# Reading a Binding Interface One Change at a Time: An Antibody Against a Plasmid Antidote Protein

## The target and the starting design

The target was a plasmid maintenance system antidote protein from Clostridiaceae, a small, largely helical protein; the sequence shown may be one domain of it.

Target sequence: MLKLDIFKLRLSQARACLSVEELATKAEIARISLSRILNGESNATPKTIGKLAKALDVDVTELLKDEE

The binder was an antibody Fv, a heavy and a light variable domain that meet a target mainly through six loops, the CDRs. Residues are numbered sequentially along each chain, so the numbers do not follow an antibody numbering scheme.

Starting design, heavy then light: VH: EVQLVESGGGLVQPGRSLRLSCTTSGFTTTDALYSWFRQAPGKGLEWVGFIRDKLNGFTAEYAAFVKGRFTISRDDSRSIAYLQMTSLKPEDTAVYYCSRVDVEDPHFVYWGQGTLVTVSS VL: DILMTQTPLSLSVTPGQPASISCKSSQSLLDPDGGIILYWYLQKPGQSPQLLIYEASKRLSGVPERFSGSGSGTDFTLKIRRVEAEDVGVYYCMQSLQLPYTFGQGTKVEIK

Here is the predicted structure of the unmutated complex.
């Protein structure tokens, strides 16, 4: 299961200078869904992780928790 | 074409049990939350509870007035959600609505037509 | 629990005239990221509720432009610029910021 690292996501968001609203729009997901993911209230699907990576112009692995 | 159909309503005596079903079709994924709402005759809307999808552990949440008496479950192989009601009271008389929402877009857009539950001696 | 209070509870409107419905929450509906978790529903006679407005002001696709939502914090308004016969029914505001999800009492809109 791909697991999103919220800290890495927020770091990439900050580097891209995108608000939560702007990132959600660019990733084509609902702003409320992005907020719930960012605040730990809901888990992101692999598709949503991919959309976020594409919107942030980063490789998807830059957003994932380190696996052992 | 998206459809939701609630079923299982009817007339029951106080203290008895009833299971409602929410049968869905036309959705392309199982990553959805199912929520139950109700509306007593001539009254407003009231949230009953919901059940989360597999990615979020199939966990359920309930309004205080029904917690302990109602249980929400789901069968994703059949695209059905259930509301198991026990220890029914006259104040549980209502039209029960099911709504299904993508966990990634949690707006309650899709509602069934409702099923009437009447609890009366 | 977040209490949602609607006013008025009933409206009689001449066709083509505006209507305005107020919803007041007992606490802010602002989420940590600045979104306003407030919805407006219309329940036409004999029908299930249908969503009109989400996030206080965002119109759902397919909802006529005569419907608009506004407000912030704890005070919200739904406006219908020119009421039509098909707009008859009960309007509800709802919050889903926190559990339990709660609705206003409803505002019945009728044509006179």
């Amino acid at each position: 299961m791909l697991k999103l690292d919220i800290f890495k996501l927020r770091l990439s968001q900050a580097r891209a200078c995108l608000s939560v609203e702007e990132l959600a729009t660019k990733a084509e997901i609902a702003r409320i869904s992005l907020s719930r993911i960012l605040n730990g209230e809901s888990n992101a699907t692999p598709k949503t992780i991919g959309k976020l990576a594409k919107a942030l112009d980063v490789d998807v692995t830059e957003l994932l928790k380190d696996e052992e | 074409e998206v459809q939701l159909v609630e079923s299982g309503g009817g007339l029951v005596q106080p203290g008895r049990s009833l299971r409602l079903s929410c049968t869905t079709s036309g959705f392309t994924t199982t990553d959805a939350l199912y929520s139950w709402f109700r509306q007593a005759p001539g009254k407003g809307l009231e949230w009953v509870g919901f059940i989360r999808d597999k990615l979020n552990g199939f966990t359920a949440e309930y309004a205080a007035f029904v917690k302990g008496r109602f249980t929400i479950s789901r069968d994703d192989s059949r695209s059905i959600a259930y509301l198991q009601m026990t220890s029914l009271k006259p104040e549980d008389t209502a039209v029960y609505y099911c709504s299904r929402v993508d966990v990634e877009d949690p707006h309650f857009v899709y509602w069934g037509q409702g099923t009437l539950v009447t609890v009366s001696s | 629990d977040i209490l949602m209070t609607q006013t008025p509870l009933s409206l009689s409107v001449t066709p083509g005239q505006p209507a305005s419905i107020s919803c007041k929450s007992s606490q802010s509906l602002l989420d940590p990221d600045g979104g306003i978790i407030l919805y407006w529903y219309l329940q036409k006679p004999g029908q299930s509720p249908q969503l009109l407005i989400y996030e206080a002001s965002k119109r759902l696709s397919g909802v006529p432009e005569r419907f608009s939502g506004s407000g912030s914090g704890t005070d919200f308004t739904l406006k219908i610029r020119r009421v039509e016969a098909e707009d008859v029914g009960v309007y509800y505001c709802m919050q889903s910021l926190q559990l339990p999800y709660t609705f206003g009492q409803g505002t019945k809109v009728e044509i006179k």

The starting design had no dependable modelled placement on the target, so none of its residues could be assigned a trustworthy contact. Structures and outcomes alike were computed by a prediction model, and no experiment has confirmed any of them. Each trial below was compared with the running best, which at first was the starting design itself.

## Trial 1: heavy P106→V + light G35→W

Heavy P106 sat in CDR-H3 and light G35 in CDR-L1. The first change swapped a rigid proline for a small, greasy valine; the second put a large aromatic ring where there had been no side chain. Neither old residue had a reliable contact.

Here is the call for heavy P106→V + light G35→W: predicted binding was down. The new residues had no reliable placement either, so contacts could not explain the loss, and the pairing left the two changes unseparated. The starting design remained the running best.

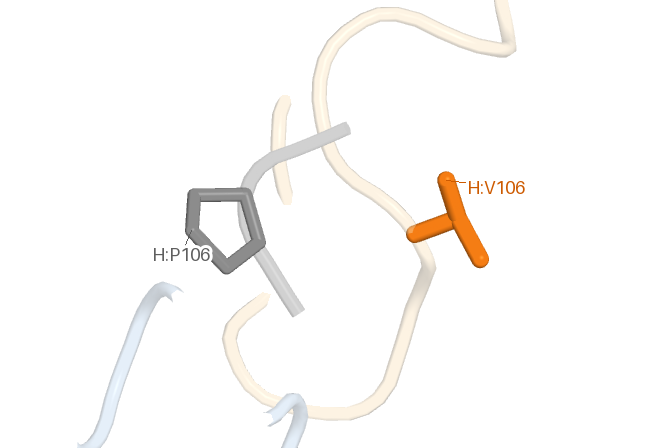
Close-up of heavy P106→V, with the old side chain in gray and the new one in orange; target residues would be blue, but none is close enough to be drawn. Dashes in these pictures mark polar contacts in a single prediction; the text goes by what most predictions agree on, which may be fewer bonds.

## Trial 2: light D33→K

Light D33 sat in CDR-L1, with no dependable partner on the target. Lysine replaced its negative charge with a positive one on a longer side chain.

Light D33→K was a predicted loss for binding. K33 was no better placed than D33 had been, so the model offered no contact to account for the result. The running best was unchanged.

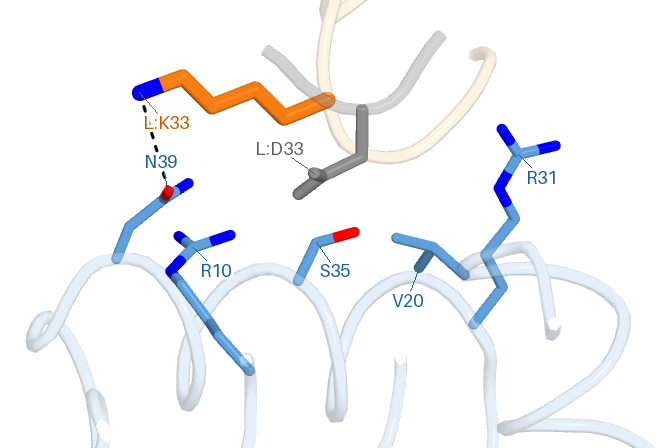
Close-up of light D33→K, with target residues R10, V20, R31, S35 and N39.

## Trial 3: light P32→Y

One position earlier in CDR-L1, light P32 also lacked a trustworthy contact. Tyrosine brought a large aromatic side chain with a polar hydroxyl.

Light P32→Y likely made the binder, relative to the running best, a looser one, by the model's estimate. Y32 gained no dependable position on the target, and the cause stayed open. The starting design was kept.

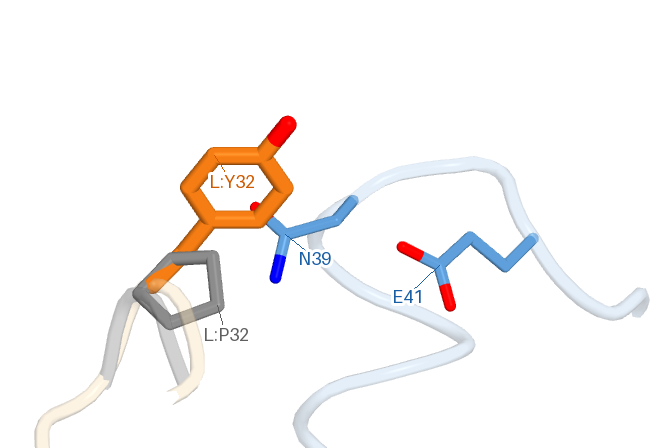
Close-up of light P32→Y, with target residues N39 and E41.

## Trial 4: light P32→Q

The same proline was next exchanged for glutamine, which is polar, flexible and uncharged. As before, P32 had no contact that could be relied on.

Light P32→Q, set against the running best, matched it in predicted binding. With Q32 unplaced as well, all that could be said was that the model tolerated glutamine here better than tyrosine. The change was not carried forward.

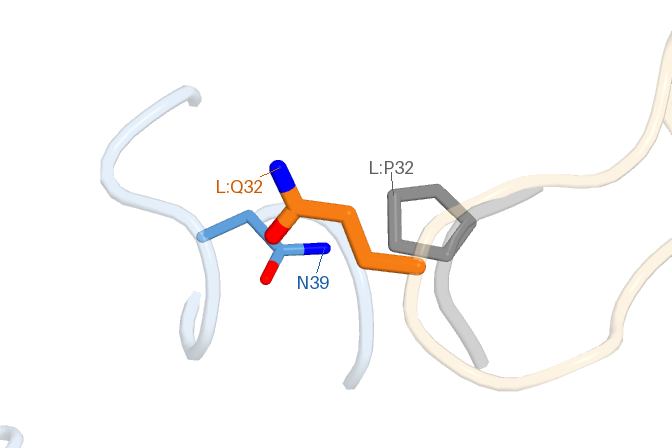
Close-up of light P32→Q, with target residue N39.

## Trial 5: light I37→P

Light I37 lay toward the far end of CDR-L1. It was a greasy, branched residue, again without a reliable contact. Proline is smaller and restricts the backbone.

With light I37→P in place, the binder appeared to underperform the running best in the prediction. P37 had no settled contact, so any damage to the loop's shape would be a guess. The starting design stayed in place.

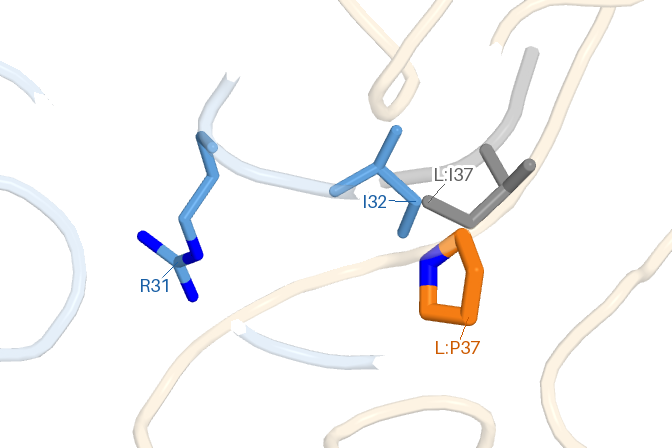
Close-up of light I37→P, with target residues R31 and I32.

## Trial 6: light E55→G

Light E55 belonged to CDR-L2. Glycine removed its whole side chain, negative charge included. E55 had no dependable target contact to lose.

The binder with light E55→G was predicted to bind the target less avidly than the running best. Nothing in the modelled contacts explained why, and the starting design was retained.

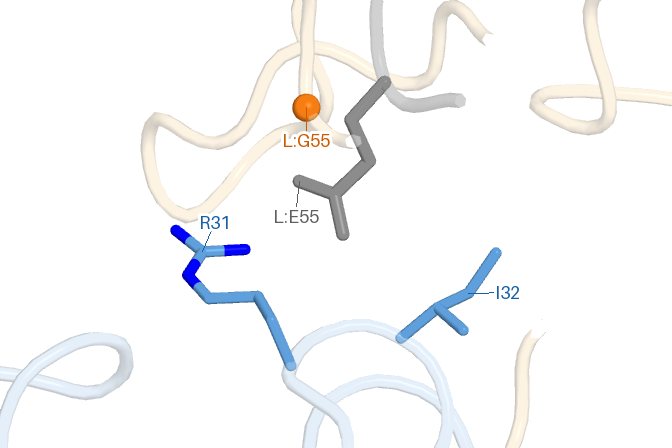
Close-up of light E55→G, with target residues R31 and I32.

## Trial 7: light D33→F + light I37→S

Two CDR-L1 positions returned together. Phenylalanine replaced the charged D33 with an aromatic ring, while serine replaced the greasy I37 with something small and polar. Neither old residue had a trustworthy contact.

Here is the call for light D33→F + light I37→S: predicted binding was up, by a large margin. The model now placed F33 against the target's R10, V20, L38, S35 and N39, with its backbone hydrogen-bonded to R31. S37 only grazed I32. An aromatic ring plausibly suits the greasy V20 and L38, but the pair was tested together, so neither change could claim the gain. Both became part of the running best.

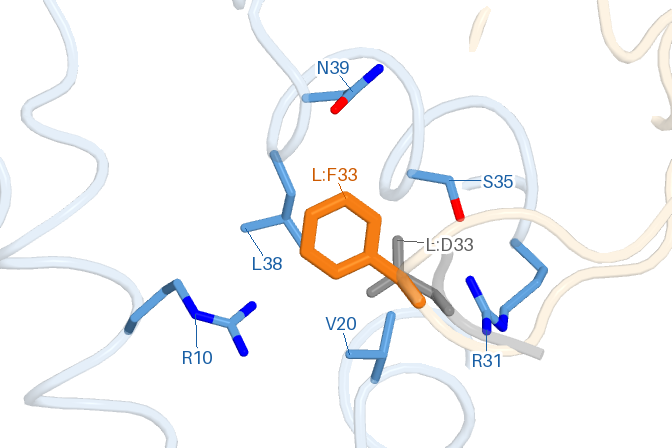
Close-up of light D33→F, with target residues R10, V20, R31, S35, L38 and N39.

## Trial 8: heavy L55→N

Heavy L55, in CDR-H2, lay over the target's loop at N43, A44 and T45, and its backbone hydrogen-bonded to N43. Asparagine is similar in size but polar.

Heavy L55→N was a predicted gain for binding, a plain one. The N55 side chain hydrogen-bonded to the backbone of N43 and A44 while still touching T45. Elsewhere, heavy V103 gained contact with S33, whereas heavy N56 lost a hydrogen bond to N43 and light F33 lost its touch on S35. A likely reason is that a polar side chain can satisfy exposed loop backbone in a way leucine cannot. N55 joined the running best.

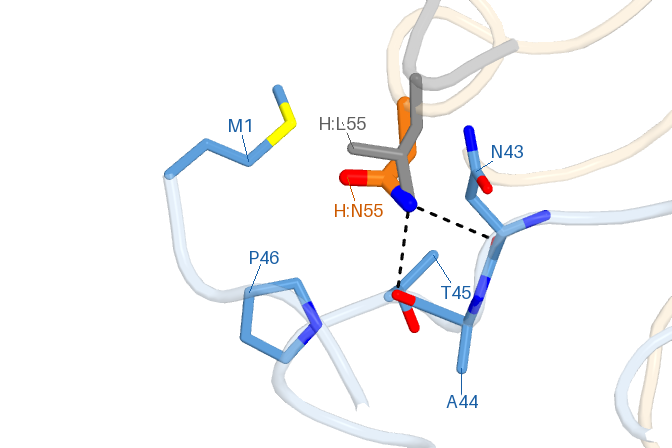
Close-up of heavy L55→N, with target residues M1, N43, A44, T45 and P46.

## Trial 9: light F33→K

In the running best, light F33 rested against R10, V20, L38 and N39, and its backbone hydrogen-bonded to R31. Lysine replaced the ring with a long, positively charged chain.

Light F33→K likely made the binder, relative to the running best, a much looser one in the model's view. K33 had no dependable placement. The probable problem was like charge, since R10 and R31 are also positive, along with the loss of the aromatic ring. F33 was kept.

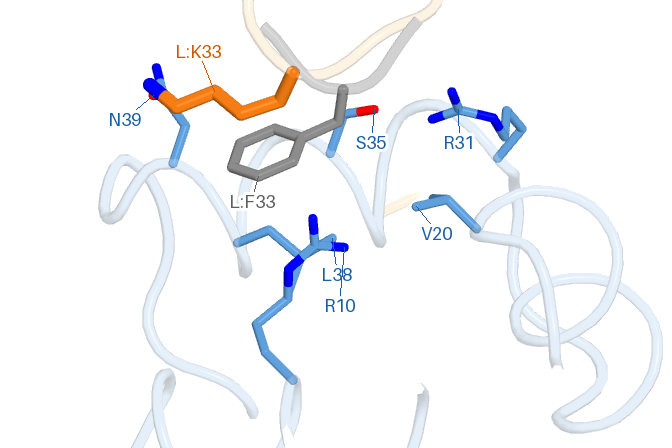
Close-up of light F33→K, with target residues R10, V20, R31, S35, L38 and N39.

## Trial 10: heavy D31→N

Heavy D31, in CDR-H1, touched the target's T45. Asparagine is nearly the same size but carries no charge.

Heavy D31→N, set against the running best, underperformed it by a large predicted margin. N31 lost any reliable placement. Losing the negative charge may have mattered, but D31's one contact, with an uncharged threonine, does not explain so large a drop. D31 stayed.

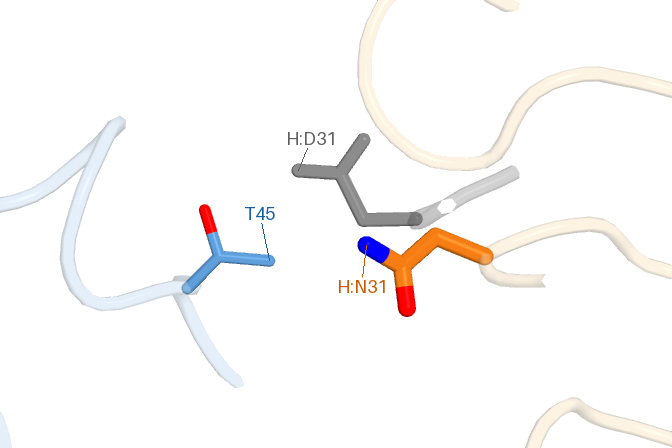
Close-up of heavy D31→N, with target residue T45.

## Trial 11: heavy D53→Y

Heavy D53, in CDR-H2, only just reached T45. Tyrosine exchanged its small charged side chain for a bulky aromatic one.

With heavy D53→Y in place, the binder appeared to fall far behind the running best in predicted binding. Yet Y53 itself gained contacts, a side-chain hydrogen bond to the backbone of N43 and a fuller touch on T45. The losses came elsewhere: heavy H107 gave up its hydrogen bond to S33, and light S96 gave up both its side-chain and backbone bonds to R36. The added bulk may have shifted the rest of the interface. D53 was kept.

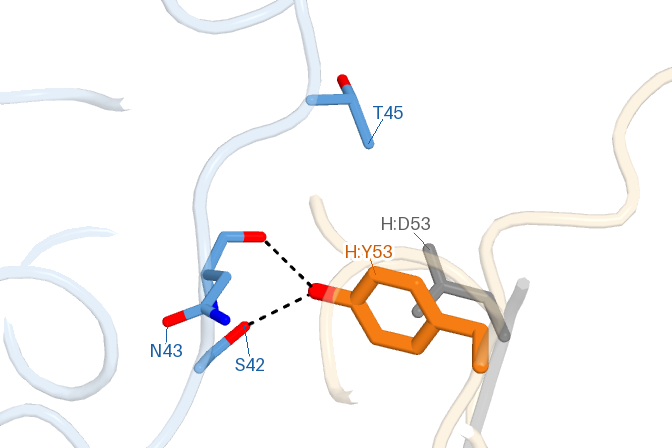
Close-up of heavy D53→Y, with target residues S42, N43 and T45.

## Trial 12: light Y101→D

Light Y101, in CDR-L3, lay at the edge of contact with R36. Aspartate removed the ring and added a negative charge.

The binder with light Y101→D was predicted to bind the target far less avidly than the running best. D101 kept no steady contact, despite the opposite charge of R36. In CDR-H3, V103 lost its contacts with I29 and S33 and its backbone pairing with A30, while E104 took up backbone bonds to A30 and S33. Losing the larger aromatic side chain may have unsettled this arrangement, though Y101's own slight contact cannot account for the size of the effect. Y101 remained.

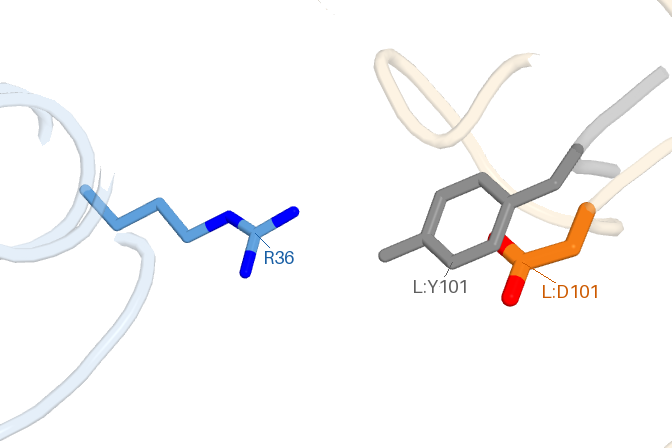
Close-up of light Y101→D, with target residue R36.

## Trial 13: heavy H107→V

Heavy H107, in CDR-H3, lay against I32 and hydrogen-bonded to S33. Valine is smaller, and its side chain cannot hydrogen-bond.

Here is the call for heavy H107→V: predicted binding was down. V107 made no steady contact. Light F33 regained S35 and light Y101 gained a hydrogen bond to R36, but light E55 lost I32 and light S96 lost a bond to R36. The missing polar group at 107 is a reasonable explanation. H107 was retained.

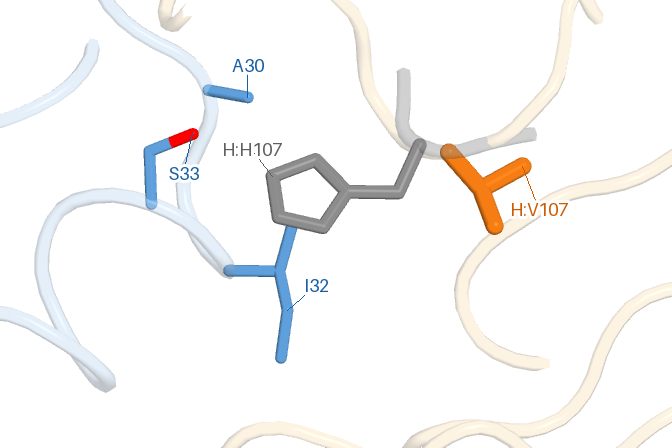
Close-up of heavy H107→V, with target residues A30, I32 and S33.

## Trial 14: light S37→I

Light S37, in CDR-L1, lightly touched I32 and R36. Isoleucine restored the larger, greasy residue of the starting design, while F33 stayed in place.

Light S37→I was a predicted gain for binding, again a plain one. I37 now lay firmly against I32, and F33 touched S35 again. Light E55 lost its contact with I32, and light S96 lost a hydrogen bond to R36. Greasy against greasy is the likely benefit. The running best now carried I37, F33 and heavy N55.

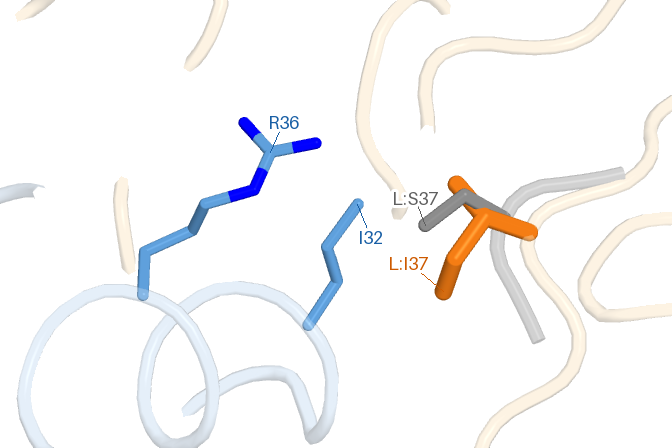
Close-up of light S37→I, with target residues I32 and R36.

## Trial 15: heavy V103→L

Heavy V103, in CDR-H3, touched I29 and S33, paired backbone to backbone with A30, and made a backbone hydrogen bond to S33. Leucine is also greasy, but larger.

Heavy V103→L likely made the binder, relative to the running best, a looser one, according to the model. L103 kept both backbone bonds and its touch on S33 but lost I29, even as heavy N55 gained a backbone bond to N43. The larger side chain probably fitted less well beside I29. V103 was kept.

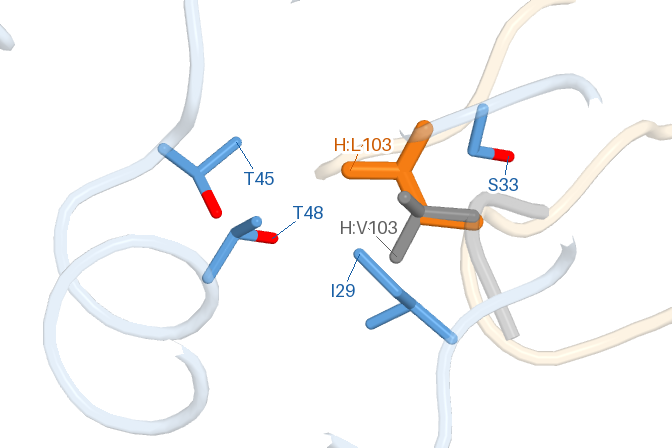
Close-up of heavy V103→L, with target residues I29, S33, T45 and T48.

## Trial 16: light G34→A

Light G34, next to F33 in CDR-L1, made only slight contact with R31. Alanine added a single methyl group.

Light G34→A, set against the running best, matched it in predicted binding. A34 gained a backbone hydrogen bond to R31 and contact with I32. Light D31 also bonded to N39, and light E55 formed a salt bridge with R31, but light K58 came near R31 with like charge. That repulsion may have offset some of the gains. G34 stayed in the running best.

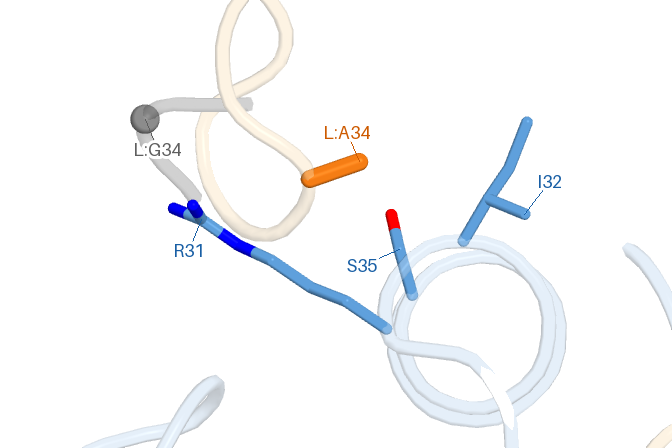
Close-up of light G34→A, with target residues R31, I32 and S35.

## Trial 17: heavy N56→F + heavy V103→P

Heavy N56, in CDR-H2, touched N43 and hydrogen-bonded to its backbone. Heavy V103 still made the contacts with I29, A30 and S33 described above. Phenylalanine brought a large, nonpolar ring to the first site, and proline a rigid residue to the second.

With heavy N56→F + heavy V103→P in place, the binder appeared to underperform the running best by a wide predicted margin. Neither new residue was reliably placed. Both changes reduce hydrogen-bonding capacity, at the side chain of 56 and the backbone of 103, which may have contributed; the pair cannot show which mattered more. Neither was carried forward.

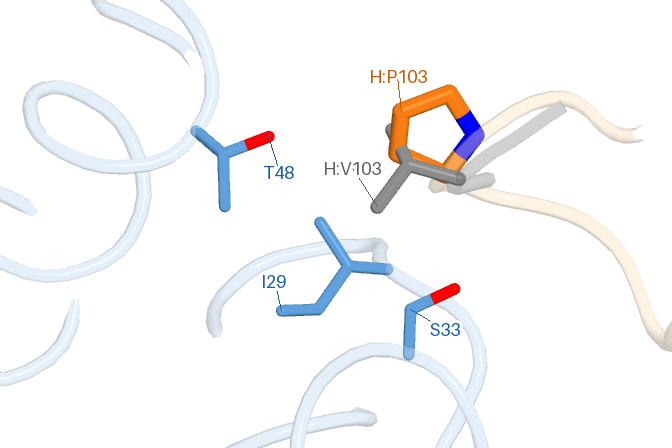
Close-up of heavy V103→P, with target residues I29, S33 and T48.

## The overall best

The best design was the one reached with light S37→I. It differed from the start at only two positions, light D33→F and heavy L55→N, and was predicted to bind far better, with a confidently modelled interface.

Final design, heavy then light: VH: EVQLVESGGGLVQPGRSLRLSCTTSGFTTTDALYSWFRQAPGKGLEWVGFIRDKNNGFTAEYAAFVKGRFTISRDDSRSIAYLQMTSLKPEDTAVYYCSRVDVEDPHFVYWGQGTLVTVSS VL: DILMTQTPLSLSVTPGQPASISCKSSQSLLDPFGGIILYWYLQKPGQSPQLLIYEASKRLSGVPERFSGSGSGTDFTLKIRRVEAEDVGVYYCMQSLQLPYTFGQGTKVEIK

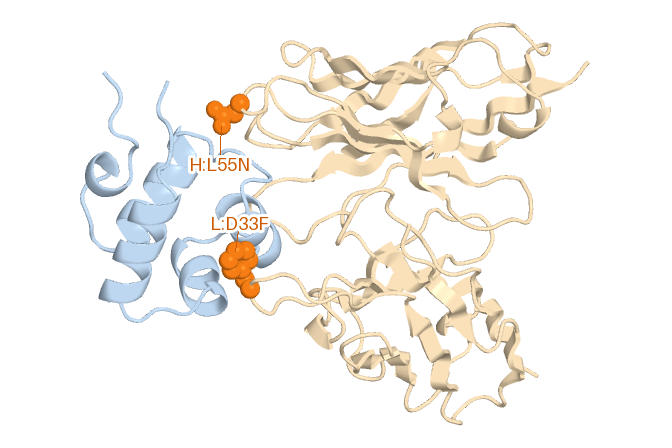
The whole final complex, with the target in pale blue, the binder in pale orange, and the side chains that differ from the start as orange spheres.

## What this target wants from a binder

The predictions favor an aromatic residue at light 33, set among R10, V20, S35, L38 and N39. Lysine fared badly there both before and after F33 arrived, so a positive charge beside R10 and R31 is best avoided. F33 was never tried alone against the starting D33, but its gain survived the return of I37. At light 37, a greasy isoleucine facing I32 was favored over serine, and proline did poorly in the starting design.

Over the loop at N43, A44 and T45, the predictions favor polar side chains that reach the backbone: N55 surpassed leucine, and N56 made a similar bond. Phenylalanine at 56 was tested only alongside another change, so its own cost is unknown. Nearby, heavy D31 and D53 were best left as aspartates, for reasons the contacts only partly show.

Along I29 to S33, the model preferred a compact, greasy V103 with its backbone bonds intact, and an H107 able to hydrogen-bond to S33. Light Y101 also deserved keeping, despite its slight contact with R36. Charge pairs in the final model, light D31 with R31, light K58 with E21 and heavy E104 with K51, look sensible but were never tested by changing those residues. The broader lesson is to match each patch's chemistry, and to check that a new local contact does not cost others across the interface.